Scientist: The target is a bacterial DNA-binding protein with this sequence: MIGLSNKKQIEELKFQNTRLQIKNSKLEEEIQILKTENQRQKDLLSEWEKSYKKSIRDVAKLKNELKKYNPNLKPRSKQISKSDIKRIKELFEMNEYTYREISQITKWSICTISKVINGFYD

The starting minibinder is: MSILEKLKEKNKELIKEKKQLKKQLSIYKQMDSVFNKYLEVEEKIKNAGGNKDALEEALKEAFSYVRQWGELEKQ

Folding the sequences together gives this model.
Amino acid sequence: MIGLSNKKQIEELKFQNTRLQIKNSKLEEEIQILKTENQRQKDLLSEWEKSYKKSIRDVAKLKNELKKYNPNLKPRSKQISKSDIKRIKELFEMNEYTYREISQITKWSICTISKVINGFYD
Amino acid sequence: MSILEKLKEKNKELIKEKKQLKKQLSIYKQMDSVFNKYLEVEEKIKNAGGNKDALEEALKEAFSYVRQWGELEKQ
């Protein structure tokens, strides 16, 4: 009786060993594929990084050049106020300034100046 | 140590290594996505010509992708 139970236990252990060996072999294959994919992707990103950093410097140079000629390109994160609208309309009614000049004085975009003058915010 | 115990320990090591590799690959794929989006913005900048509003919008988008790339590199 004990010998039959021991034989069944031995066969179960052999099954577990074979199953784990197969699982580990499959994992090793997946790991090798992942290592190859990671290295390929890392090499590709390194090549892109060189080009990307050059492009970023060029973009920053363009942004700085734009600020020299149009200070209203500085971000405005806030909605235009009633006092700003009044100021823009007063400058326009003086009939001495173009939309571009009002934009430079008030530091709102030309698009915003046009919207104010055409009554968009009324 | 029995053969079964050695196989179980190896299995745990392989699972851990696989997870680490997948995590790193996911980061690389996200960086590749950010780069591809930046390439689209580069075309917007080239095509903006003298249109200052289009150029301003494209530059804001470009700096957003610069920030995203930097955050991914830290991982």
């Amino acid at each position: 009786m004990i010998g039959l139970s021991n034989k069944k236990q031995i066969e179960e252990l052999k099954f577990q060993n074979t199953r784990l060996q197969i699982k580990n072999s499959k994992l090793e294959e997946e790991i090798q594929i992942l290592k190859t994919e990671n290295q390929r992707q890392k090499d590709l990103l390194s090549e892109w990084e060189k080009s990307y950093k050059k492009s970023i410097r060029d973009v920053a140079k363009l942004k700085n050049e734009l600020k020299k000629y149009n200070p209203n390109l500085k971000p405005r994160s806030k909605q235009i106020s009633k006092s700003d609208i009044k100021r823009i309309k007063e400058l326009f009614e003086m009939n001495e300034y173009t939309y571009r000049e009002i934009s430079q004085i008030t530091k709102w975009s030309i698009c915003t100046i046009s919207k104010v003058i055409n009554g968009f915010y009324d | 140590m029995s053969i079964l115990e050695k196989l179980k320990e190896k299995n745990k090591e392989l699972i851990k290594e696989k997870k680490q590799l997948k995590k790193q690959l996911s980061i690389y794929k996200q960086m590749d996505s950010v780069f591809n989006k930046y390439l689209e913005v580069e075309e917007k900048i080239k095509n903006a010509g003298g249109n200052k509003d289009a150029l301003e919008e494209a530059l804001k988008e470009a700096f957003s992708y610069v920030r995203q790339w930097g955050e991914l590199e830290k991982q």

All the structures and binding outcomes we discuss are computed predictions, not measurements.

What happens to the binder with F35->A + Y38->M + E42->Y?

Colleague: Originally, F35 lies against the target's W48 and Y52, Y38 touches its Y52, S55 and I56, and E42 hydrogen-bonds to its S55. The mutant is about level by the score, so the starting design remains the parent sequence. A35 keeps target W48, M38 meets W48 and Y52, and Y42 rests on S55, while binder W69 loses Y52. The new packing may offset the losses.

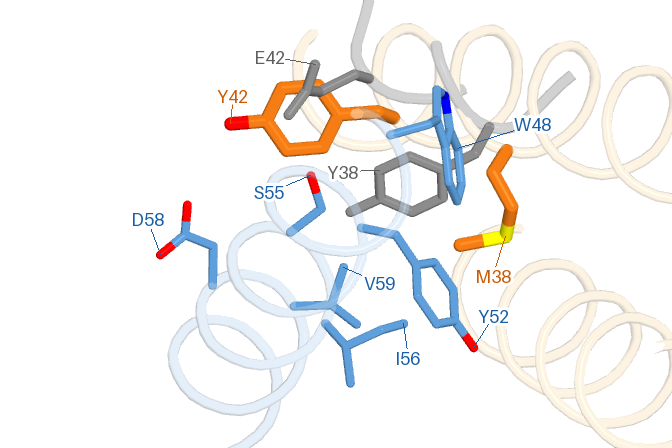
Y38->M and E42->Y beside target W48, Y52, S55 and I56, with old side chains gray, new ones orange and target residues blue. Only one of the repeated predictions is pictured each time, with dashes for its possible hydrogen bonds; the description keeps to bonds found in a majority of the models.

Scientist: How about K10->R + E42->F + E56->L?

Colleague: K10 only grazes target N24 and E28, E42 bonds to target S55, and E56 has no steady partner. Predicted binding is essentially unchanged, and the parent sequence stays. R10 forms a salt bridge with E28, F42 leans on S55, and L56 remains unengaged. Binder Y38 and V66 both lose target I56, perhaps cancelling any benefit from the bridge.

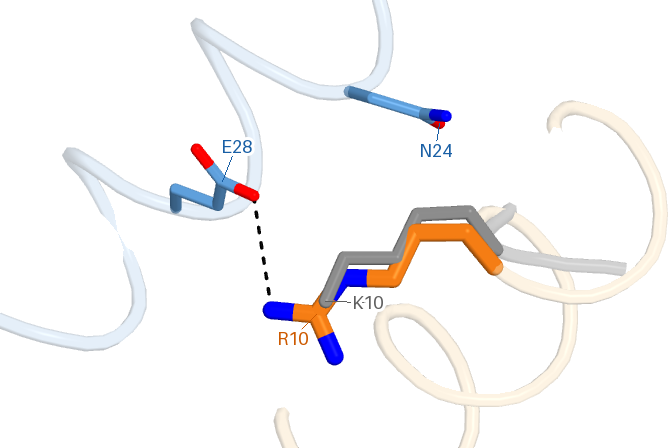
K10->R near target N24 and E28, with the old binder overlaid on the new pose.

Scientist: What does Y28->N + L59->M + A62->Q do?

Colleague: Y28 nestles among target N38, Q41, K42 and L45, L59 meets target V59 and K63, and A62 makes no lasting contact. This mutant is expected to be a far weaker binder. It cannot be placed reliably on the target, so its contacts are unknown. Losing the broad tyrosine ring is a plausible cause, although the other mutations may contribute.

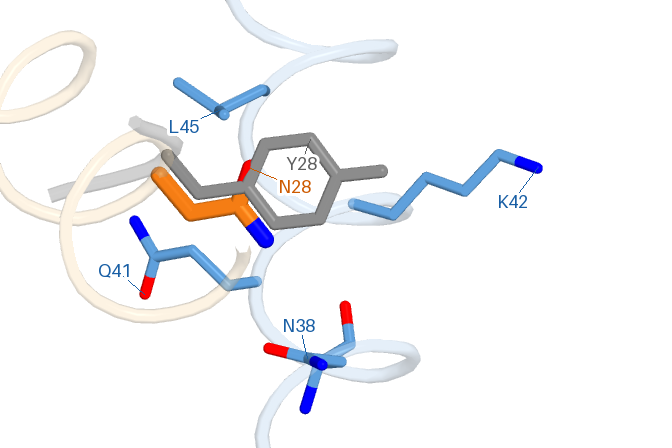
Y28->N overlaid on the earlier pose, beside target N38, Q41, K42 and L45.

Scientist: And K8->E + M31->F + Y65->F?

Colleague: K8 brushes target L20, M31 sits against target L45, and Y65 has a backbone hydrogen bond with target Y52. The result is inferior by the score. E8 and F31 keep much the same contacts, but F65 only skims Y52, and binder F35 loses that residue too. A looser hold around Y52 may explain the decline.

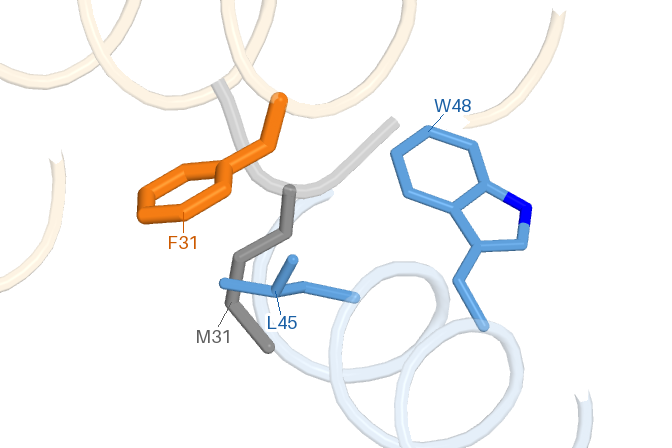
M31->F beside target L45 and W48.

Scientist: What comes of M31->E + E42->D + E73->R?

Colleague: M31 covers target L45, E42 bonds to target S55, and E73 sits near the like charge of target E49. The prediction is for a weaker binder, even though R73 now makes a salt bridge with E49. The shorter D42 hardly reaches S55, and E31 puts a charge against nonpolar L45. Binder Y38 and W69 also lose S55 and L45, respectively. Together these costs probably outweigh the better charge pairing.

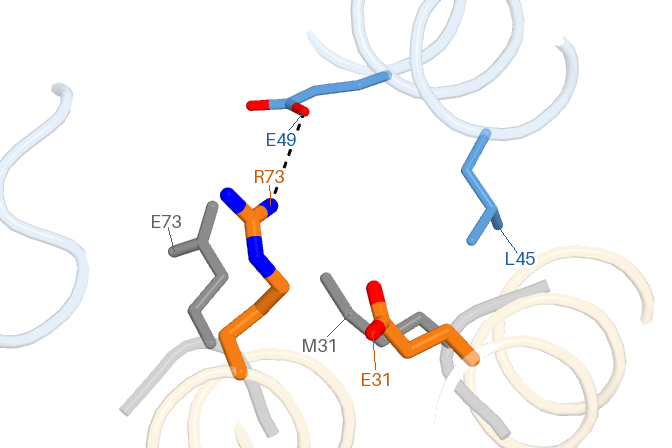
M31->E and E73->R near target L45 and E49, with the old binder overlaid on the new pose.

Scientist: How does K18->V + L25->E + M31->L compare?

Colleague: K18 forms a salt bridge with target E30, L25 lies along target E37 and N38 with a backbone hydrogen bond to the latter, and M31 meets target L45. By the score, little changes, so the parent sequence is kept. V18 touches target E30 and I31, L31 retains L45, and E25 faces the negative E37. Binder K22 takes over the bridge to E30 and binder Q24 reaches N38, which may compensate for that repulsion.

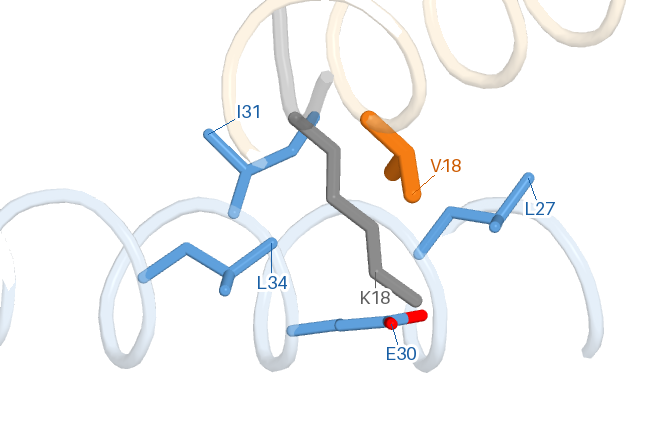
K18->V among target L27, E30, I31 and L34.

Scientist: What about L14->P + K18->I + F35->A?

Colleague: L14 fits among target N24, L27, E28 and I31, K18 pairs with target E30, and F35 contacts target W48 and Y52. The mutant is far inferior by the score, and no dependable bound arrangement emerges. Proline is the likeliest culprit, since it disrupts helices and removes a well-seated leucine. Earlier mutants tolerate F35->A and a valine at 18, though that is indirect evidence.

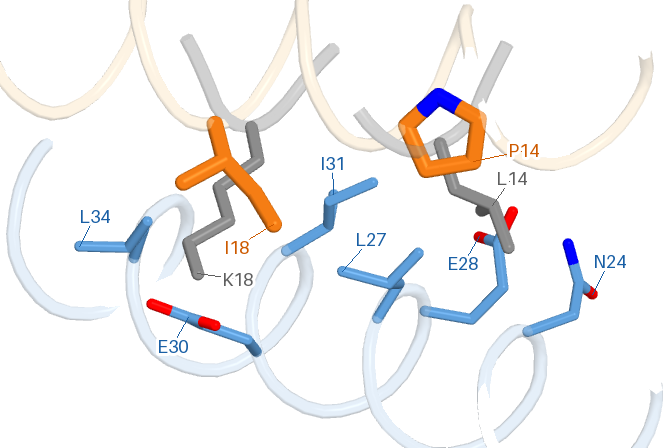
L14->P and K18->I beside target N24, L27, E28, E30 and I31.

Scientist: Where does K8->L + E56->I + E73->M land?

Colleague: K8 has only a glancing contact with target L20, E56 is unengaged, and E73 lies close to target E49. It is expected to bind about as well as the parent sequence, which stays. L8 settles against L20, I56 grazes target L66, and M73 removes the like-charge pairing without finding a partner. Any gain may be spent elsewhere, as binder L4 loses target Q16 and binder F35 and Y38 lose target Y52.

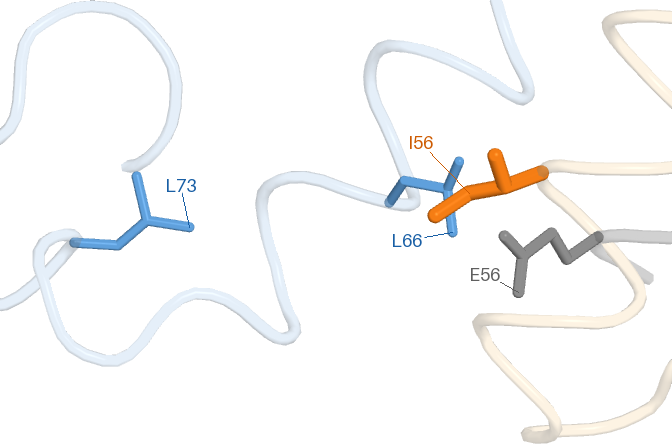
E56->I near target L66 and L73.

Scientist: What is predicted for E17->L + L25->H + Y38->I?

Colleague: E17 touches target I31 and forms a salt bridge with target K35. L25 meets target E37 and N38, and Y38 spans target Y52, S55 and I56. A much weaker binder is expected, with a placement too uncertain to read contacts from. Leucine cannot keep the salt bridge, and the other replacements may fit poorly, but their effects cannot be separated.

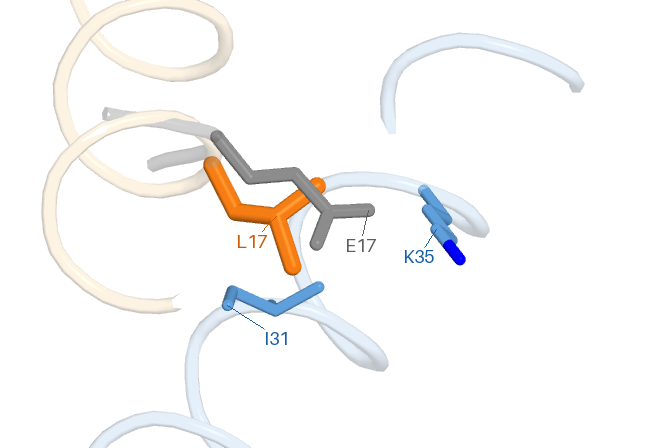
E17->L overlaid on the earlier pose, beside target I31 and K35.

Scientist: And Y28->E alone?

Colleague: That replaces the ring lying across target N38, Q41, K42 and L45. The mutant is greatly inferior by the score and has no trustworthy bound structure. Here a single mutation is responsible. Glutamate might seem a match for K42, but the site appears to need the broad surface of tyrosine, which also fits the mutant containing Y28->N.

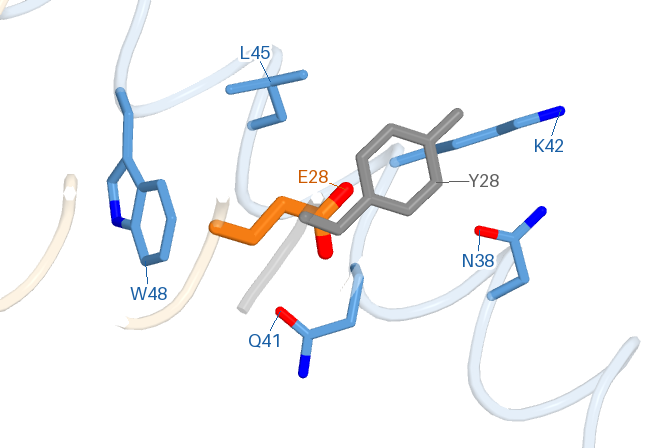
Y28->E among target N38, Q41, K42, L45 and W48.

Scientist: How does L7->R + N11->S + L14->Q fare?

Colleague: L7 touches target N17, L20 and Q21, with a backbone hydrogen bond to target N24. N11 meets L20 and also bonds to N24, while L14 contacts target N24, L27, E28 and I31. This one is expected to be a weaker binder. R7 hydrogen-bonds to N17, S11 to N24, and Q14 to the backbone of N24, and binder L4, K8 and I15 gain packing. However, S11 loses L20, and polar Q14 now lies against L27 and I31. The hydrogen bonds probably fail to repay the lost hydrophobic fit.

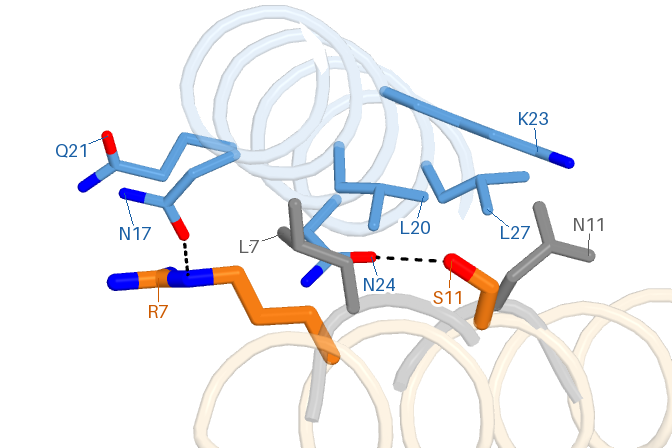
L7->R and N11->S near target N17, L20, Q21 and N24, with the old binder overlaid on the new pose.

Scientist: What does L4->H do?

Colleague: L4, near the start of the binder's first helix, touches only target Q16. The mutant is superior by the score and becomes the parent sequence. H4 lies against target L13, Q16 and N17 and hydrogen-bonds to N17. Histidine seems to suit this partly polar patch by offering both a flat ring and hydrogen-bonding nitrogens.

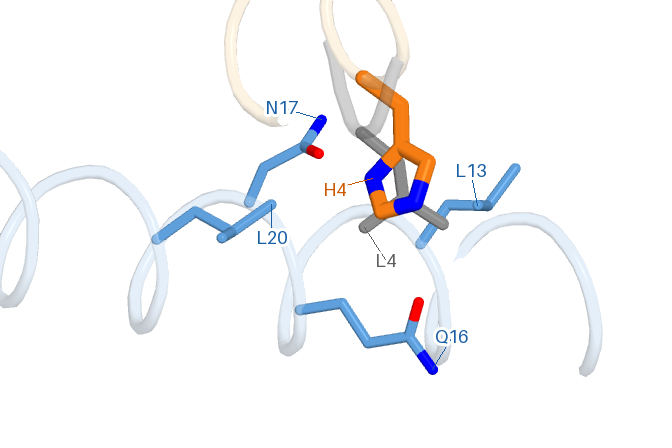
L4->H near target L13, Q16 and N17, with the old binder overlaid on the new pose.

Scientist: What if that position then changes by H4->F?

Colleague: H4 has those contacts with target L13, Q16 and N17, including the hydrogen bond. Phenylalanine is inferior by the score. It touches target Q16, N17 and L20 but gives up L13 and the bond. Elsewhere, binder K8 and F63 gain contacts, while binder Y38 loses a hydrogen bond to target S55. A ring alone is apparently not enough.

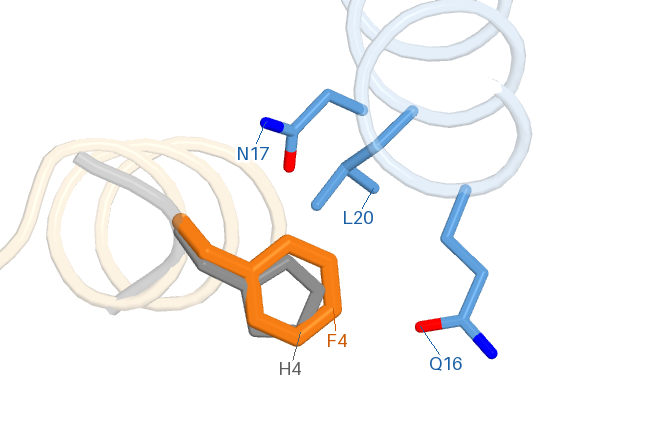
H4->F near target Q16, N17 and L20, with the old binder overlaid on the new pose.

Scientist: And H4->D?

Colleague: Compared with histidine, which spans target L13, Q16 and N17, aspartate is expected to give a weaker binder. D4 keeps the hydrogen bond to N17 but loses the packing. Binder L55 gains target L66, and binder Y38 again loses its bond to target S55. Taken with phenylalanine, this suggests that position 4 benefits from packing and hydrogen bonding together.

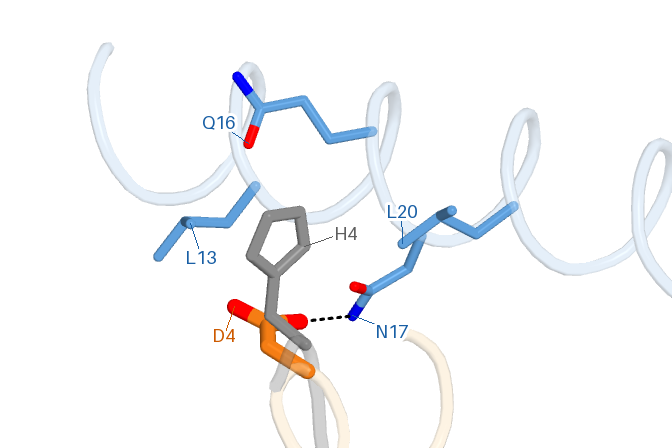
H4->D beside target L13, Q16, N17 and L20.

Scientist: What is the effect of L7->V?

Colleague: L7 reaches target N17, L20 and Q21 and has the backbone bond with target N24. By the score, valine is inferior. It keeps all of these except N17, but neighbouring binder H4 loses target L13 and its bond to N17. The longer leucine may help hold this end of the helix where histidine can engage.

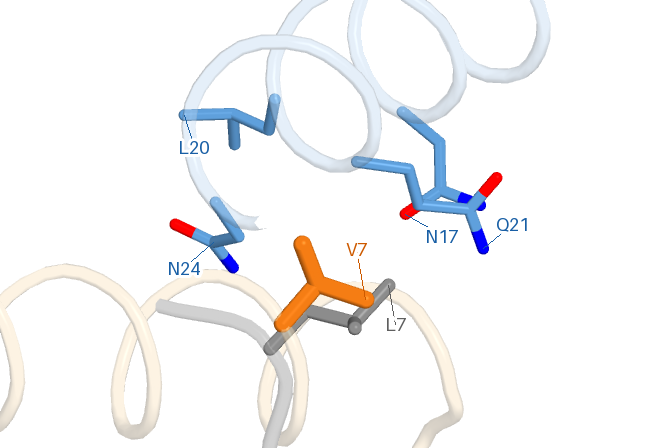
L7->V near target N17, L20, Q21 and N24, with the old binder overlaid on the new pose.

Scientist: How about K37->L + V66->I + W69->Y?

Colleague: K37 has no regular partner on the target. On the binder's second helix, V66 touches target Y52 and I56, and W69 covers target L45, E49 and Y52. This mutant is expected to be a stronger binder, and all its mutations enter the parent sequence. L37 stays unengaged, I66 meets I56, and Y69 contacts L45 and E49, hydrogen-bonding to the latter. Binder L39 and E42 gain Y52, and binder L59 gains target L62. The tyrosine hydroxyl plausibly suits the E49 carboxylate, though no mutation is isolated here.

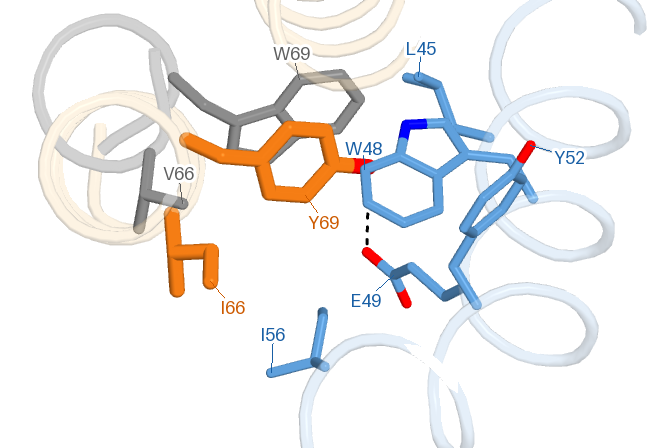
W69->Y and V66->I beside target L45, W48, E49, Y52 and I56.

Scientist: What happens with F35->K + Y38->F + F63->Y?

Colleague: In the parent sequence, F35 touches target W48 and Y52, Y38 bonds to target S55 and touches I56, and F63 meets target A60 and K63. The mutant is superior by the score and is carried forward. K35 keeps W48, F38 rests on Y52 and S55, and Y63 lies against target V59 and K63. Binder Q24, E56 and A62 gain target N38, L66 and V59, respectively, while binder L39 and E42 release Y52. The helices may seat better overall, but the contacts single out no cause.

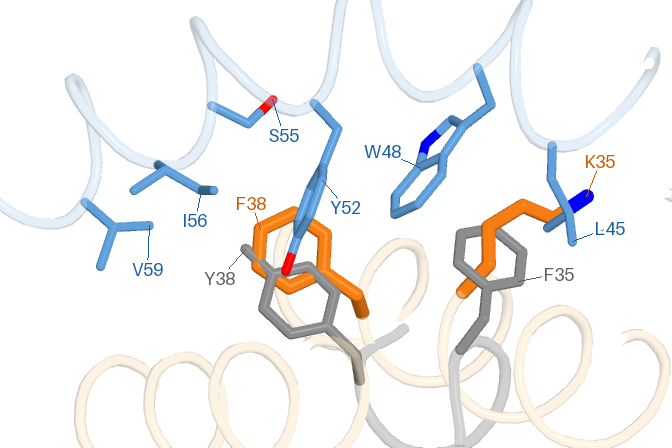
Y38->F and F35->K beside target W48, Y52, S55 and I56.

Scientist: Which design is best overall?

Colleague: The one carrying L4->H + F35->K + K37->L + Y38->F + F63->Y + V66->I + W69->Y, which is expected to be a far stronger binder than the starting design and has a confidently modelled interface. Its sequence is: MSIHEKLKEKNKELIKEKKQLKKQLSIYKQMDSVKNLFLEVEEKIKNAGGNKDALEEALKEAYSYIRQYGELEKQ

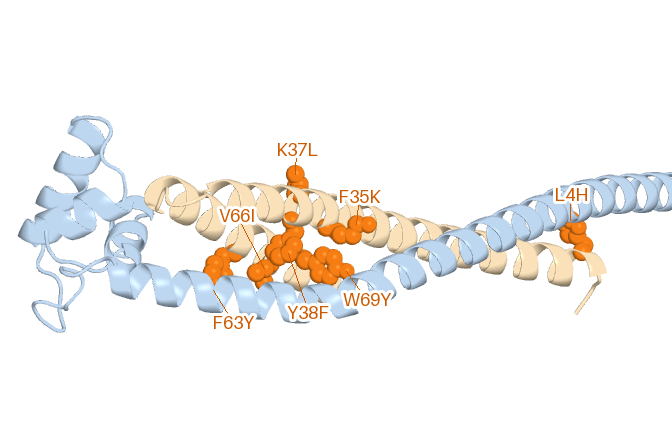
The final complex, with the target pale blue, the binder pale orange and side chains that differ from the start as orange spheres.

Scientist: So what does this target want from a binder?

Colleague: The predictions favor a long, mostly nonpolar stripe along the target's helical surface. Binder L7, L14 and L21 cover the stretch from target L20 to L34, and binder Y28 spreads across target N38 to L45. Position 4 does best with histidine, which both packs and bonds to target N17. Alongside the stripe, binder N11 bonds to target N24, and binder K10, E17 and K18 pair with target E28, K35 and E30, although the K18 bridge appears replaceable.

Farther along, the favored design sets binder M31 against target L45, and binder F38, L59, Y63 and I66 against target Y52 through K63, with Y69 bonding to target E49. Support for these comes only from combined mutations. Binder positions 35 and 42 seem more permissive.

The predictions argue against shortening L7, replacing Y28 with a smaller polar residue, or giving position 4 only packing or only a hydrogen bond. Less directly, they disfavor proline or glutamine at 14, and adding a salt bridge at the expense of existing packing.